Researcher: The target is the sporulation initiation factor Spo0A C-terminal domain-containing protein from Ruminococcus sp.

Target sequence: MNTTTLITTDETLIQHISETLIELGISQKYKGFNYVKDVIYLWMNTPIESDTYKSILKIVGQKYSIGPMSVNGAIKNALDAAWFCRTVNKNHELFEYLKSNQTFPPLPSEFVVVMTALIRNGNKIE

Starting minibinder sequence: SEIERTLRQAQREARGHPTAEMFADQASGLYRLYVESGDDSPAAQRRILAKLRRLLAMVRRATQ

Modeller: All the structures and binding effects discussed here are computed predictions, not measurements.

Researcher: What does L30I do in the binder's second helix?

Modeller: It comes out far behind the starting design in the prediction. Leu30 rests against the target's Glu110 and Val113, and with isoleucine the binder has no reliable placement. Both side chains are hydrophobic and equal in size, so shape is the likely issue: isoleucine branches closer to the backbone.

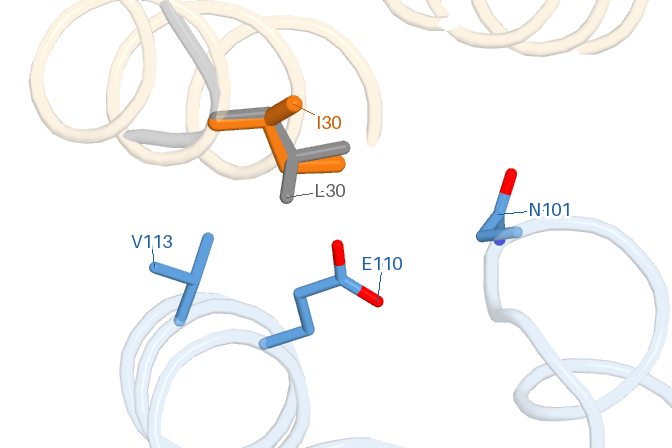
L30I overlaid on the earlier pose near target Glu110 and Val113, with the old side chain gray, the new one orange and target residues blue. The close-ups each come from a single predicted structure, whose polar contacts are dashed; the discussion ignores those that don't recur across predictions.

Researcher: What about R32F and E36L together, on the same helix?

Modeller: The predicted effect is strongly negative. In the starting design, still the current lead, Arg32 lies against the target's Trp43 and Ile48, and Glu36 against its Thr52. They also hydrogen-bond to the target backbone, at Ile48 and Tyr53 respectively. Neither replacement side chain can make such bonds, which may be why no dependable pose emerges, but the two edits can't be judged separately.

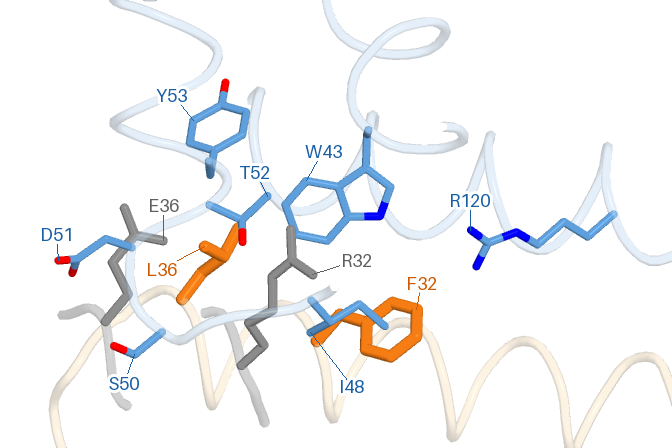
R32F and E36L with target Trp43, Ile48, Thr52 and Tyr53.

Researcher: And E36R alone?

Modeller: That is predicted to destabilize the complex severely. Glu36 accepts a hydrogen bond from the backbone of target Tyr53, whereas arginine is a longer, positively charged donor. It plausibly fits this spot poorly, though the mutant's pose is too uncertain to show how.

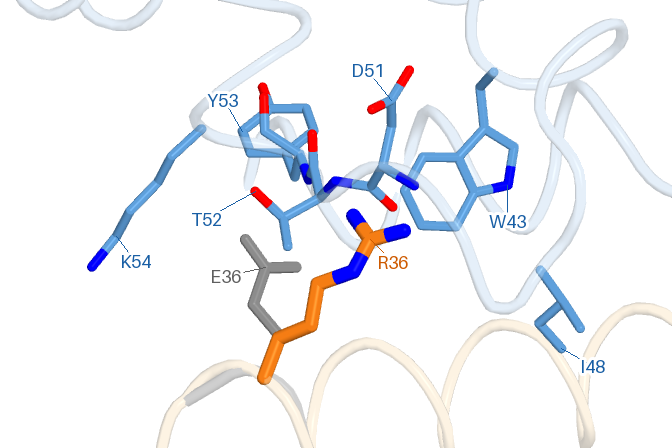
E36R overlaid on the earlier pose beside target Thr52, Tyr53 and Lys54.

Researcher: How does E21R, earlier in that helix, fare?

Modeller: It falls far behind in the prediction, with no trustworthy docking. Glu21 only grazes the target's Asn121, so its contacts don't explain a loss this large. The charge reversal may be responsible.

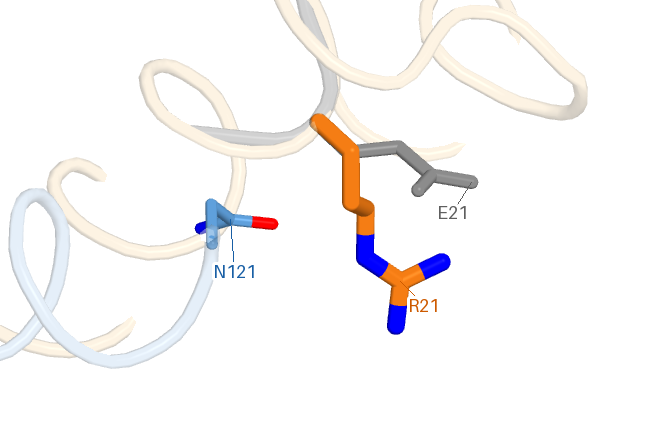
E21R overlaid on the earlier pose next to target Asn121.

Researcher: Suppose E36D is paired with L55N in the third helix?

Modeller: The predicted effect is about neutral, and the current lead stays. Asp36 still touches the target's Thr52, but the shorter side chain gives up the backbone bond to Tyr53. That suggests the bond is dispensable, at least in this pairing. Binder position 55 has no consistent target contact with either residue.

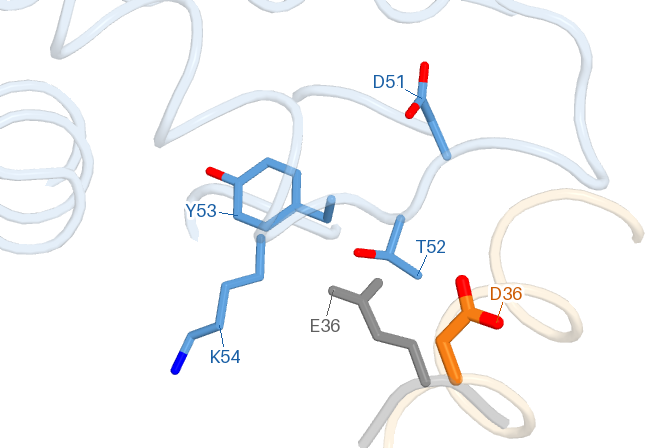
E36D beside target Asp51, Thr52, Tyr53 and Lys54.

Researcher: What happens with M22L in the second helix?

Modeller: The mutant is predicted to destabilize the complex greatly. Met22 nestles against the target's Tyr97, Leu118 and Asn121, while the leucine version finds no convincing pose. Methionine is unbranched and flexible, so it may settle into a space that a forked side chain cannot.

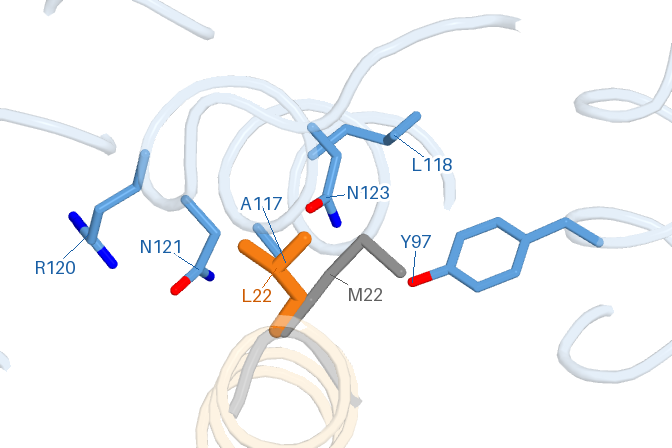
M22L overlaid on the earlier pose among target Tyr97, Leu118 and Asn121.

Researcher: How about E4R in the first helix with P18R at the start of the second?

Modeller: This pair comes out ahead in the prediction and becomes the current lead. Pro18 only brushes the target's Asn121, but Arg18 hydrogen-bonds to its backbone, a job suited to a long donor side chain. The binder's Leu33 also gains contact with target Tyr53. Position 4 has no lasting target contact before or after, so Arg18 is the more visible explanation, though neither edit is isolated.

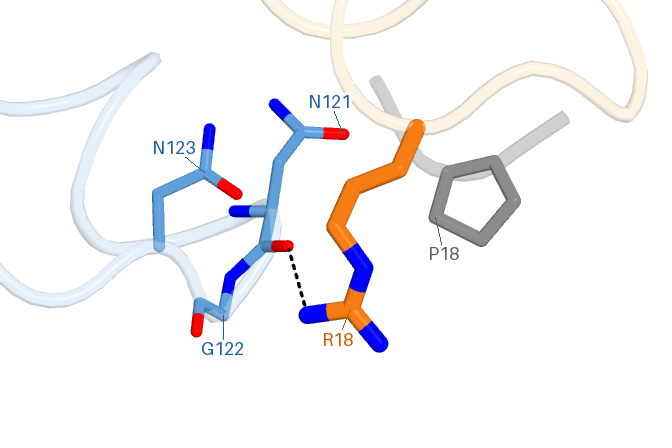
P18R beside target Asn121, Gly122 and Asn123.

Researcher: With those arginines in place, what does Q26I do?

Modeller: Its predicted effect is strongly positive, and it joins the current lead. Gln26, midway along the second helix, lies against the target's Val114 and Ala117. Ile26 keeps both contacts and also meets Tyr97. This patch is largely nonpolar, so a hydrocarbon side chain probably covers it better and avoids the cost of burying a polar amide.

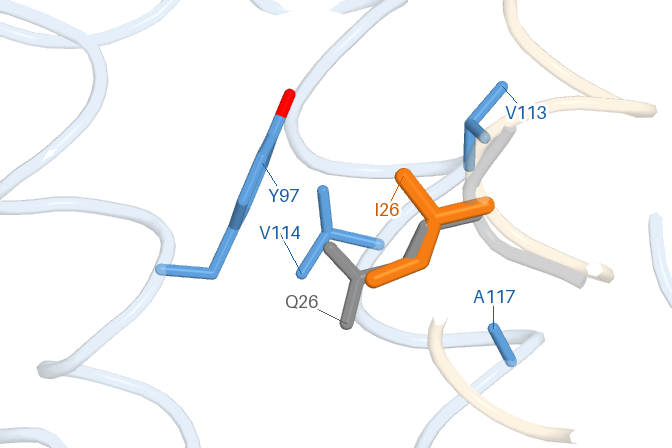
Q26I among target Tyr97, Val113, Val114 and Ala117.

Researcher: And R32Q on that background?

Modeller: It comes out about level in the prediction and isn't kept. In the current lead, Arg32 touches the target's Trp43 and Ile48, and its backbone partner is now Asp51. Gln32 retains only the Trp43 contact. Arginine's charge and extra reach therefore seem to add little here.

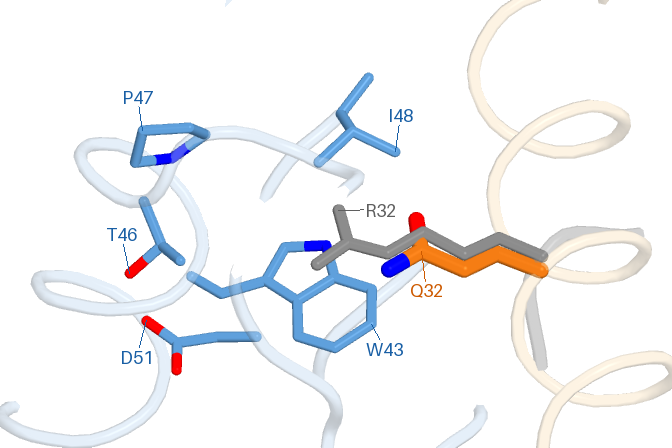
R32Q near target Trp43, Ile48 and Asp51.

Researcher: What if G29R accompanies R32I?

Modeller: Together they are predicted to destabilize the complex substantially. Gly29 scarcely meets the target's Val113. Arg29 presses against Val113 and Thr116, but brings its positive charge near the target's Arg120. Ile32 keeps Ile48 while losing Trp43 and the bond to Asp51.

Elsewhere, the binder's Leu30 loses target Glu110, although Glu36 gains a hydrogen bond to Thr52 and contact with Lys54. Repulsion, crowding and the missing Trp43 contact are all possible causes, so neither edit can take the blame alone.

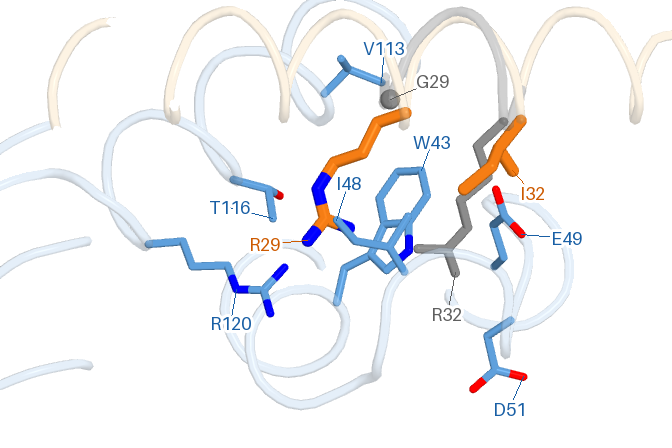
G29R and R32I with target Trp43, Ile48, Val113, Thr116 and Arg120.

Researcher: Over on the third helix, what does R54T do?

Modeller: The predicted effect is negligible, so the current lead keeps arginine. Arg54 only skims the target's Ser100 and Asn101, and Thr54 just skims Ser100. With so little contact, there is presumably little to lose.

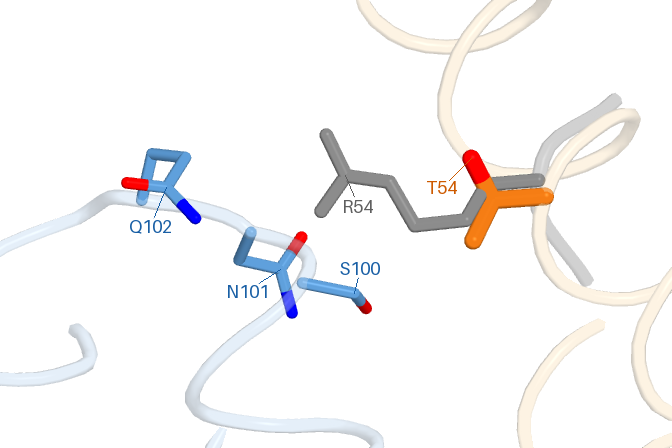
R54T near target Ser100, Asn101 and Gln102.

Researcher: How does the combination of M22V and L33M do?

Modeller: It lands well behind in the prediction, by a wide margin. Met22 now touches the target's Ala117, Leu118 and Asn121, and the shorter Val22 no longer reaches Leu118. Met33 keeps the same target partners as Leu33: Trp43, Tyr53, Ser109 and Val113. The visible loss is at position 22, consistent with a need for methionine's reach, but L33M could contribute too.

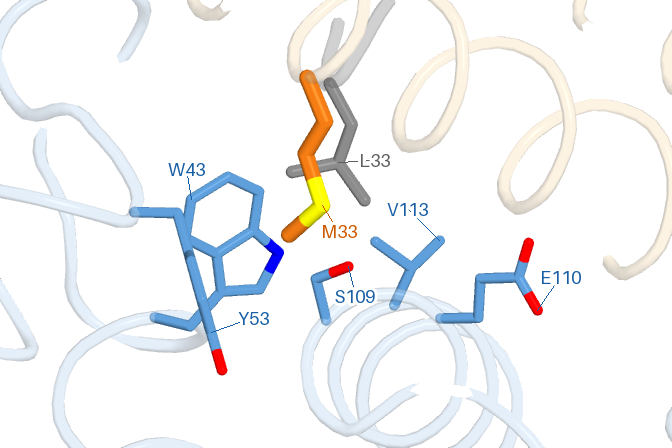
L33M among target Trp43, Tyr53, Ser109 and Val113.

Researcher: And M22W with G29V?

Modeller: The predicted effect is heavily negative, and the complex has no credible arrangement. Both edits add bulk facing the target, at Met22 against Ala117, Leu118 and Asn121, and at Gly29 just beside Val113. Either might hold the binder's helix away from the surface, but that is only an inference.

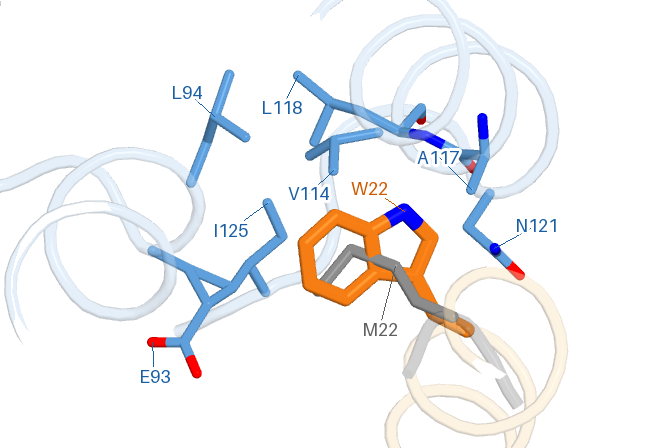
M22W near target Leu94, Ala117, Leu118 and Asn121.

Researcher: What does L33F do by itself?

Modeller: It is predicted to destabilize the complex considerably. Like leucine, Phe33 touches the target's Trp43, Tyr53, Ser109 and Val113. The losses lie elsewhere along the helix: binder Asp25 drops its hydrogen bond to target Asn121, and binder Leu30 parts from Val113. The larger, rigid ring may be accommodated only by shifting the helix.

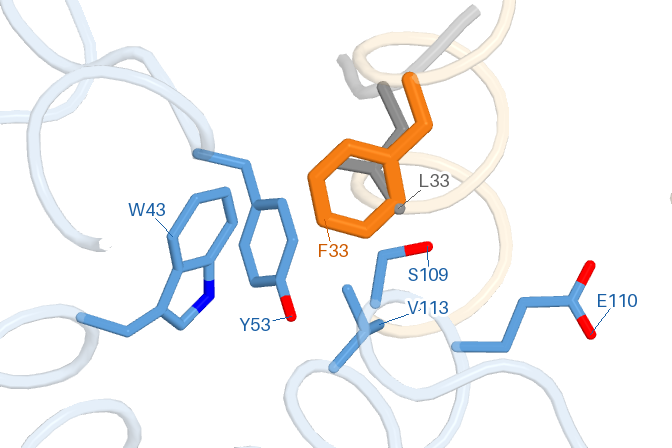
L33F among target Trp43, Tyr53, Ser109, Glu110 and Val113.

Researcher: What about M58F in the third helix?

Modeller: This mutant comes out ahead in the prediction and takes over as the current lead. Met58 touches the target's Tyr97, while Phe58 covers both Tyr97 and Glu96. A broad aromatic face probably suits the neighbouring tyrosine and the carbon stretch of the glutamate. The binder also gains contacts from Arg18 to target Glu126 and from Met22 to target Leu94.

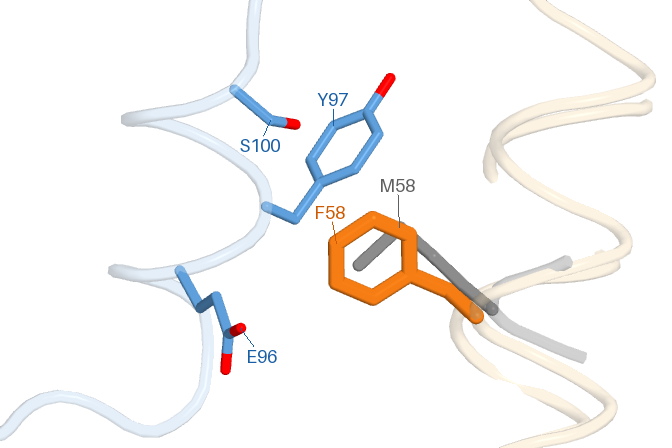
M58F beside target Glu96, Tyr97 and Ser100.

Researcher: From there, how does E36Q fare?

Modeller: It leaves predicted stability about unchanged and isn't adopted. Gln36 preserves the contact with target Thr52 and the backbone bond to Tyr53. Its amide can donate as well as accept, and it adds a bond to the backbone of Asp51. Binder Arg54 also bonds to target Asn101.

However, two salt bridges of the current lead disappear, from binder Arg18 to target Glu126 and from binder Arg61 to target Glu96. Gains and losses may cancel, and a negative charge at position 36 seems optional.

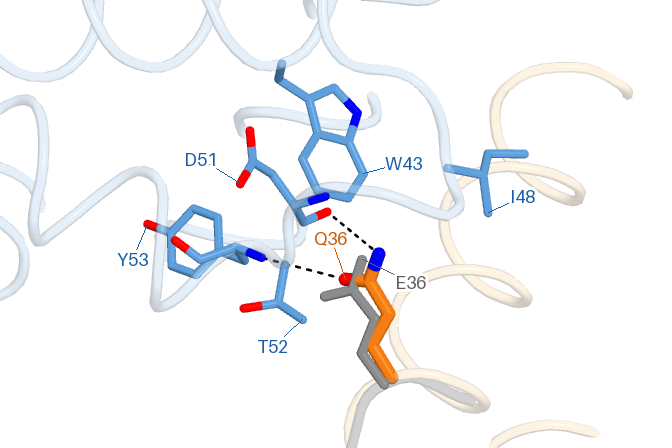
E36Q near target Asp51, Thr52 and Tyr53.

Researcher: And F23Y in the second helix?

Modeller: The prediction is essentially a tie, so Phe23 stays. Either ring rests on the target's Tyr97, and the added hydroxyl finds no evident partner. Binder Phe58 gains contact with target Ser100, while the same two salt bridges are lost. Their loss again carries no net penalty, which suggests they are secondary.

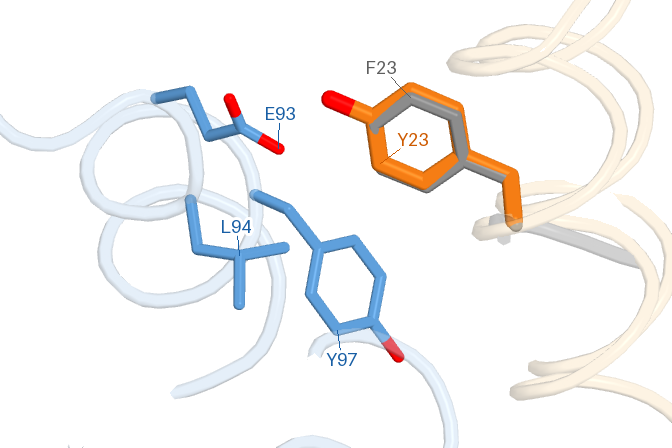
F23Y beside target Glu93, Leu94 and Tyr97.

Researcher: What do R18K and F58M do together?

Modeller: Their predicted effect is negative, and the current lead is unchanged. Lys18 keeps a positive charge but hardly reaches the target's Asn121, losing arginine's backbone bond and its pairing with Glu126. Met58 retains target Tyr97 but loses Glu96, and binder Phe23 also leaves Tyr97. Restoring methionine undoes an earlier predicted gain, so the lysine's own cost is unclear.

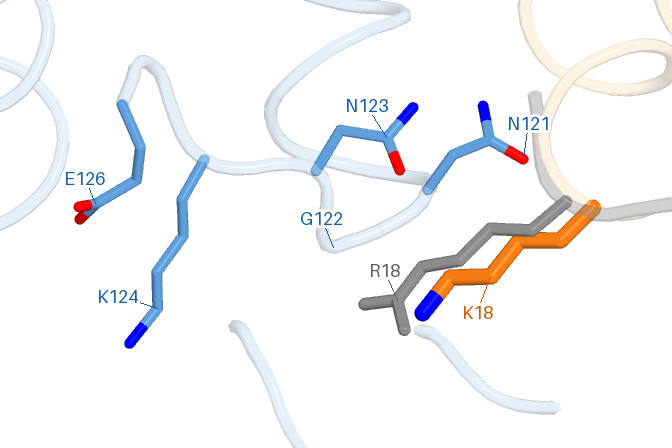
R18K near target Asn121, Lys124 and Glu126.

Researcher: How about L33S with E36V?

Modeller: The mutant comes out far behind in the prediction. Leu33 in the current lead contacts the target's Trp43, Tyr53, Ser109, Glu110 and Val113, whereas small, polar Ser33 makes only glancing contact with Trp43 and Val113. Val36 meets target Ser50 and Asp51 in place of Thr52 and the Tyr53 backbone.

Binder Arg32 loses its bond to Asp51 and Arg18 its packing with Glu126, although Phe58 gains Ser100. Emptying the leucine's hydrophobic site is a plausible cause, but the valine may share responsibility.

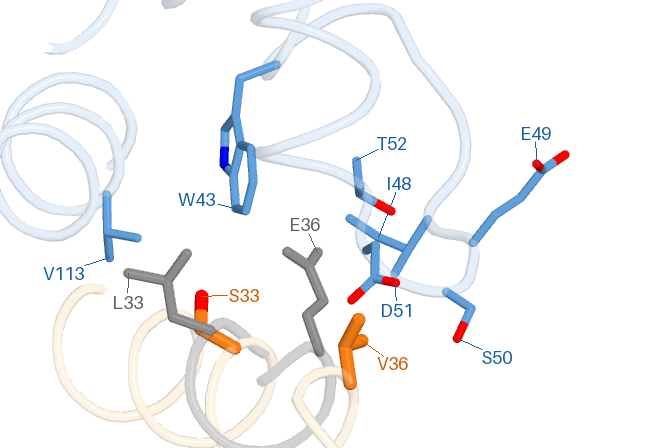
L33S and E36V with target Trp43, Ser50, Asp51, Thr52 and Val113.

Researcher: Which design is best overall, and what does this target want from a binder?

Modeller: The best carries E4R, P18R, Q26I and M58F. It comes out far ahead of the start in the prediction, with a confidently modelled interface.

Final sequence: SEIRRTLRQAQREARGHRTAEMFADIASGLYRLYVESGDDSPAAQRRILAKLRRLLAFVRRATQ

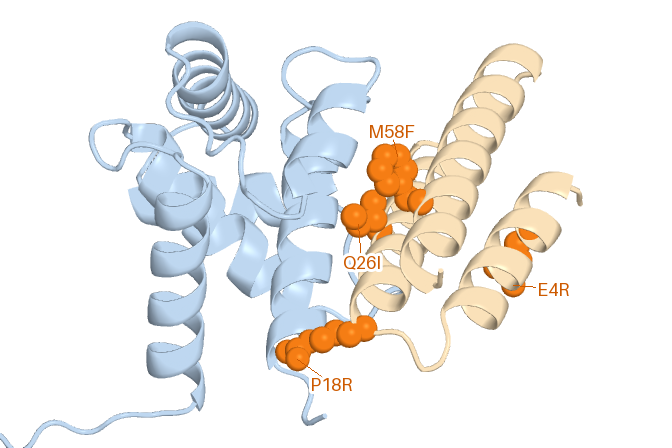
The whole final complex, with the target pale blue, the binder pale orange and side chains that differ from the start as orange spheres.

Modeller: The predictions favor a closely fitted hydrophobic strip on the binder's second helix. That means flexible Met22 against the target's Leu94, Ala117 and Leu118, Ile26 against Tyr97 and Val114, Leu30 against Glu110 and Val113, and Leu33 beside Trp43 and Tyr53. Aromatic rings at binder positions 23 and 58 add cover over target Tyr97.

Around that strip, they favor polar side chains. Binder Arg18 and Asp25 hydrogen-bond to target Asn121, while Glu21 pairs with target Lys124 and Lys51 with target Glu110. There is some freedom at the edges, with glutamine tolerated at 32 or 36 and threonine at 54.

The predictions argue against arginine at 21 or 36, and against reshaping the strip with leucine at 22, isoleucine at 30 or phenylalanine at 33. On weaker evidence from paired edits, they also favor keeping Gly29 small and avoiding hydrophobic replacements at 32 and 36.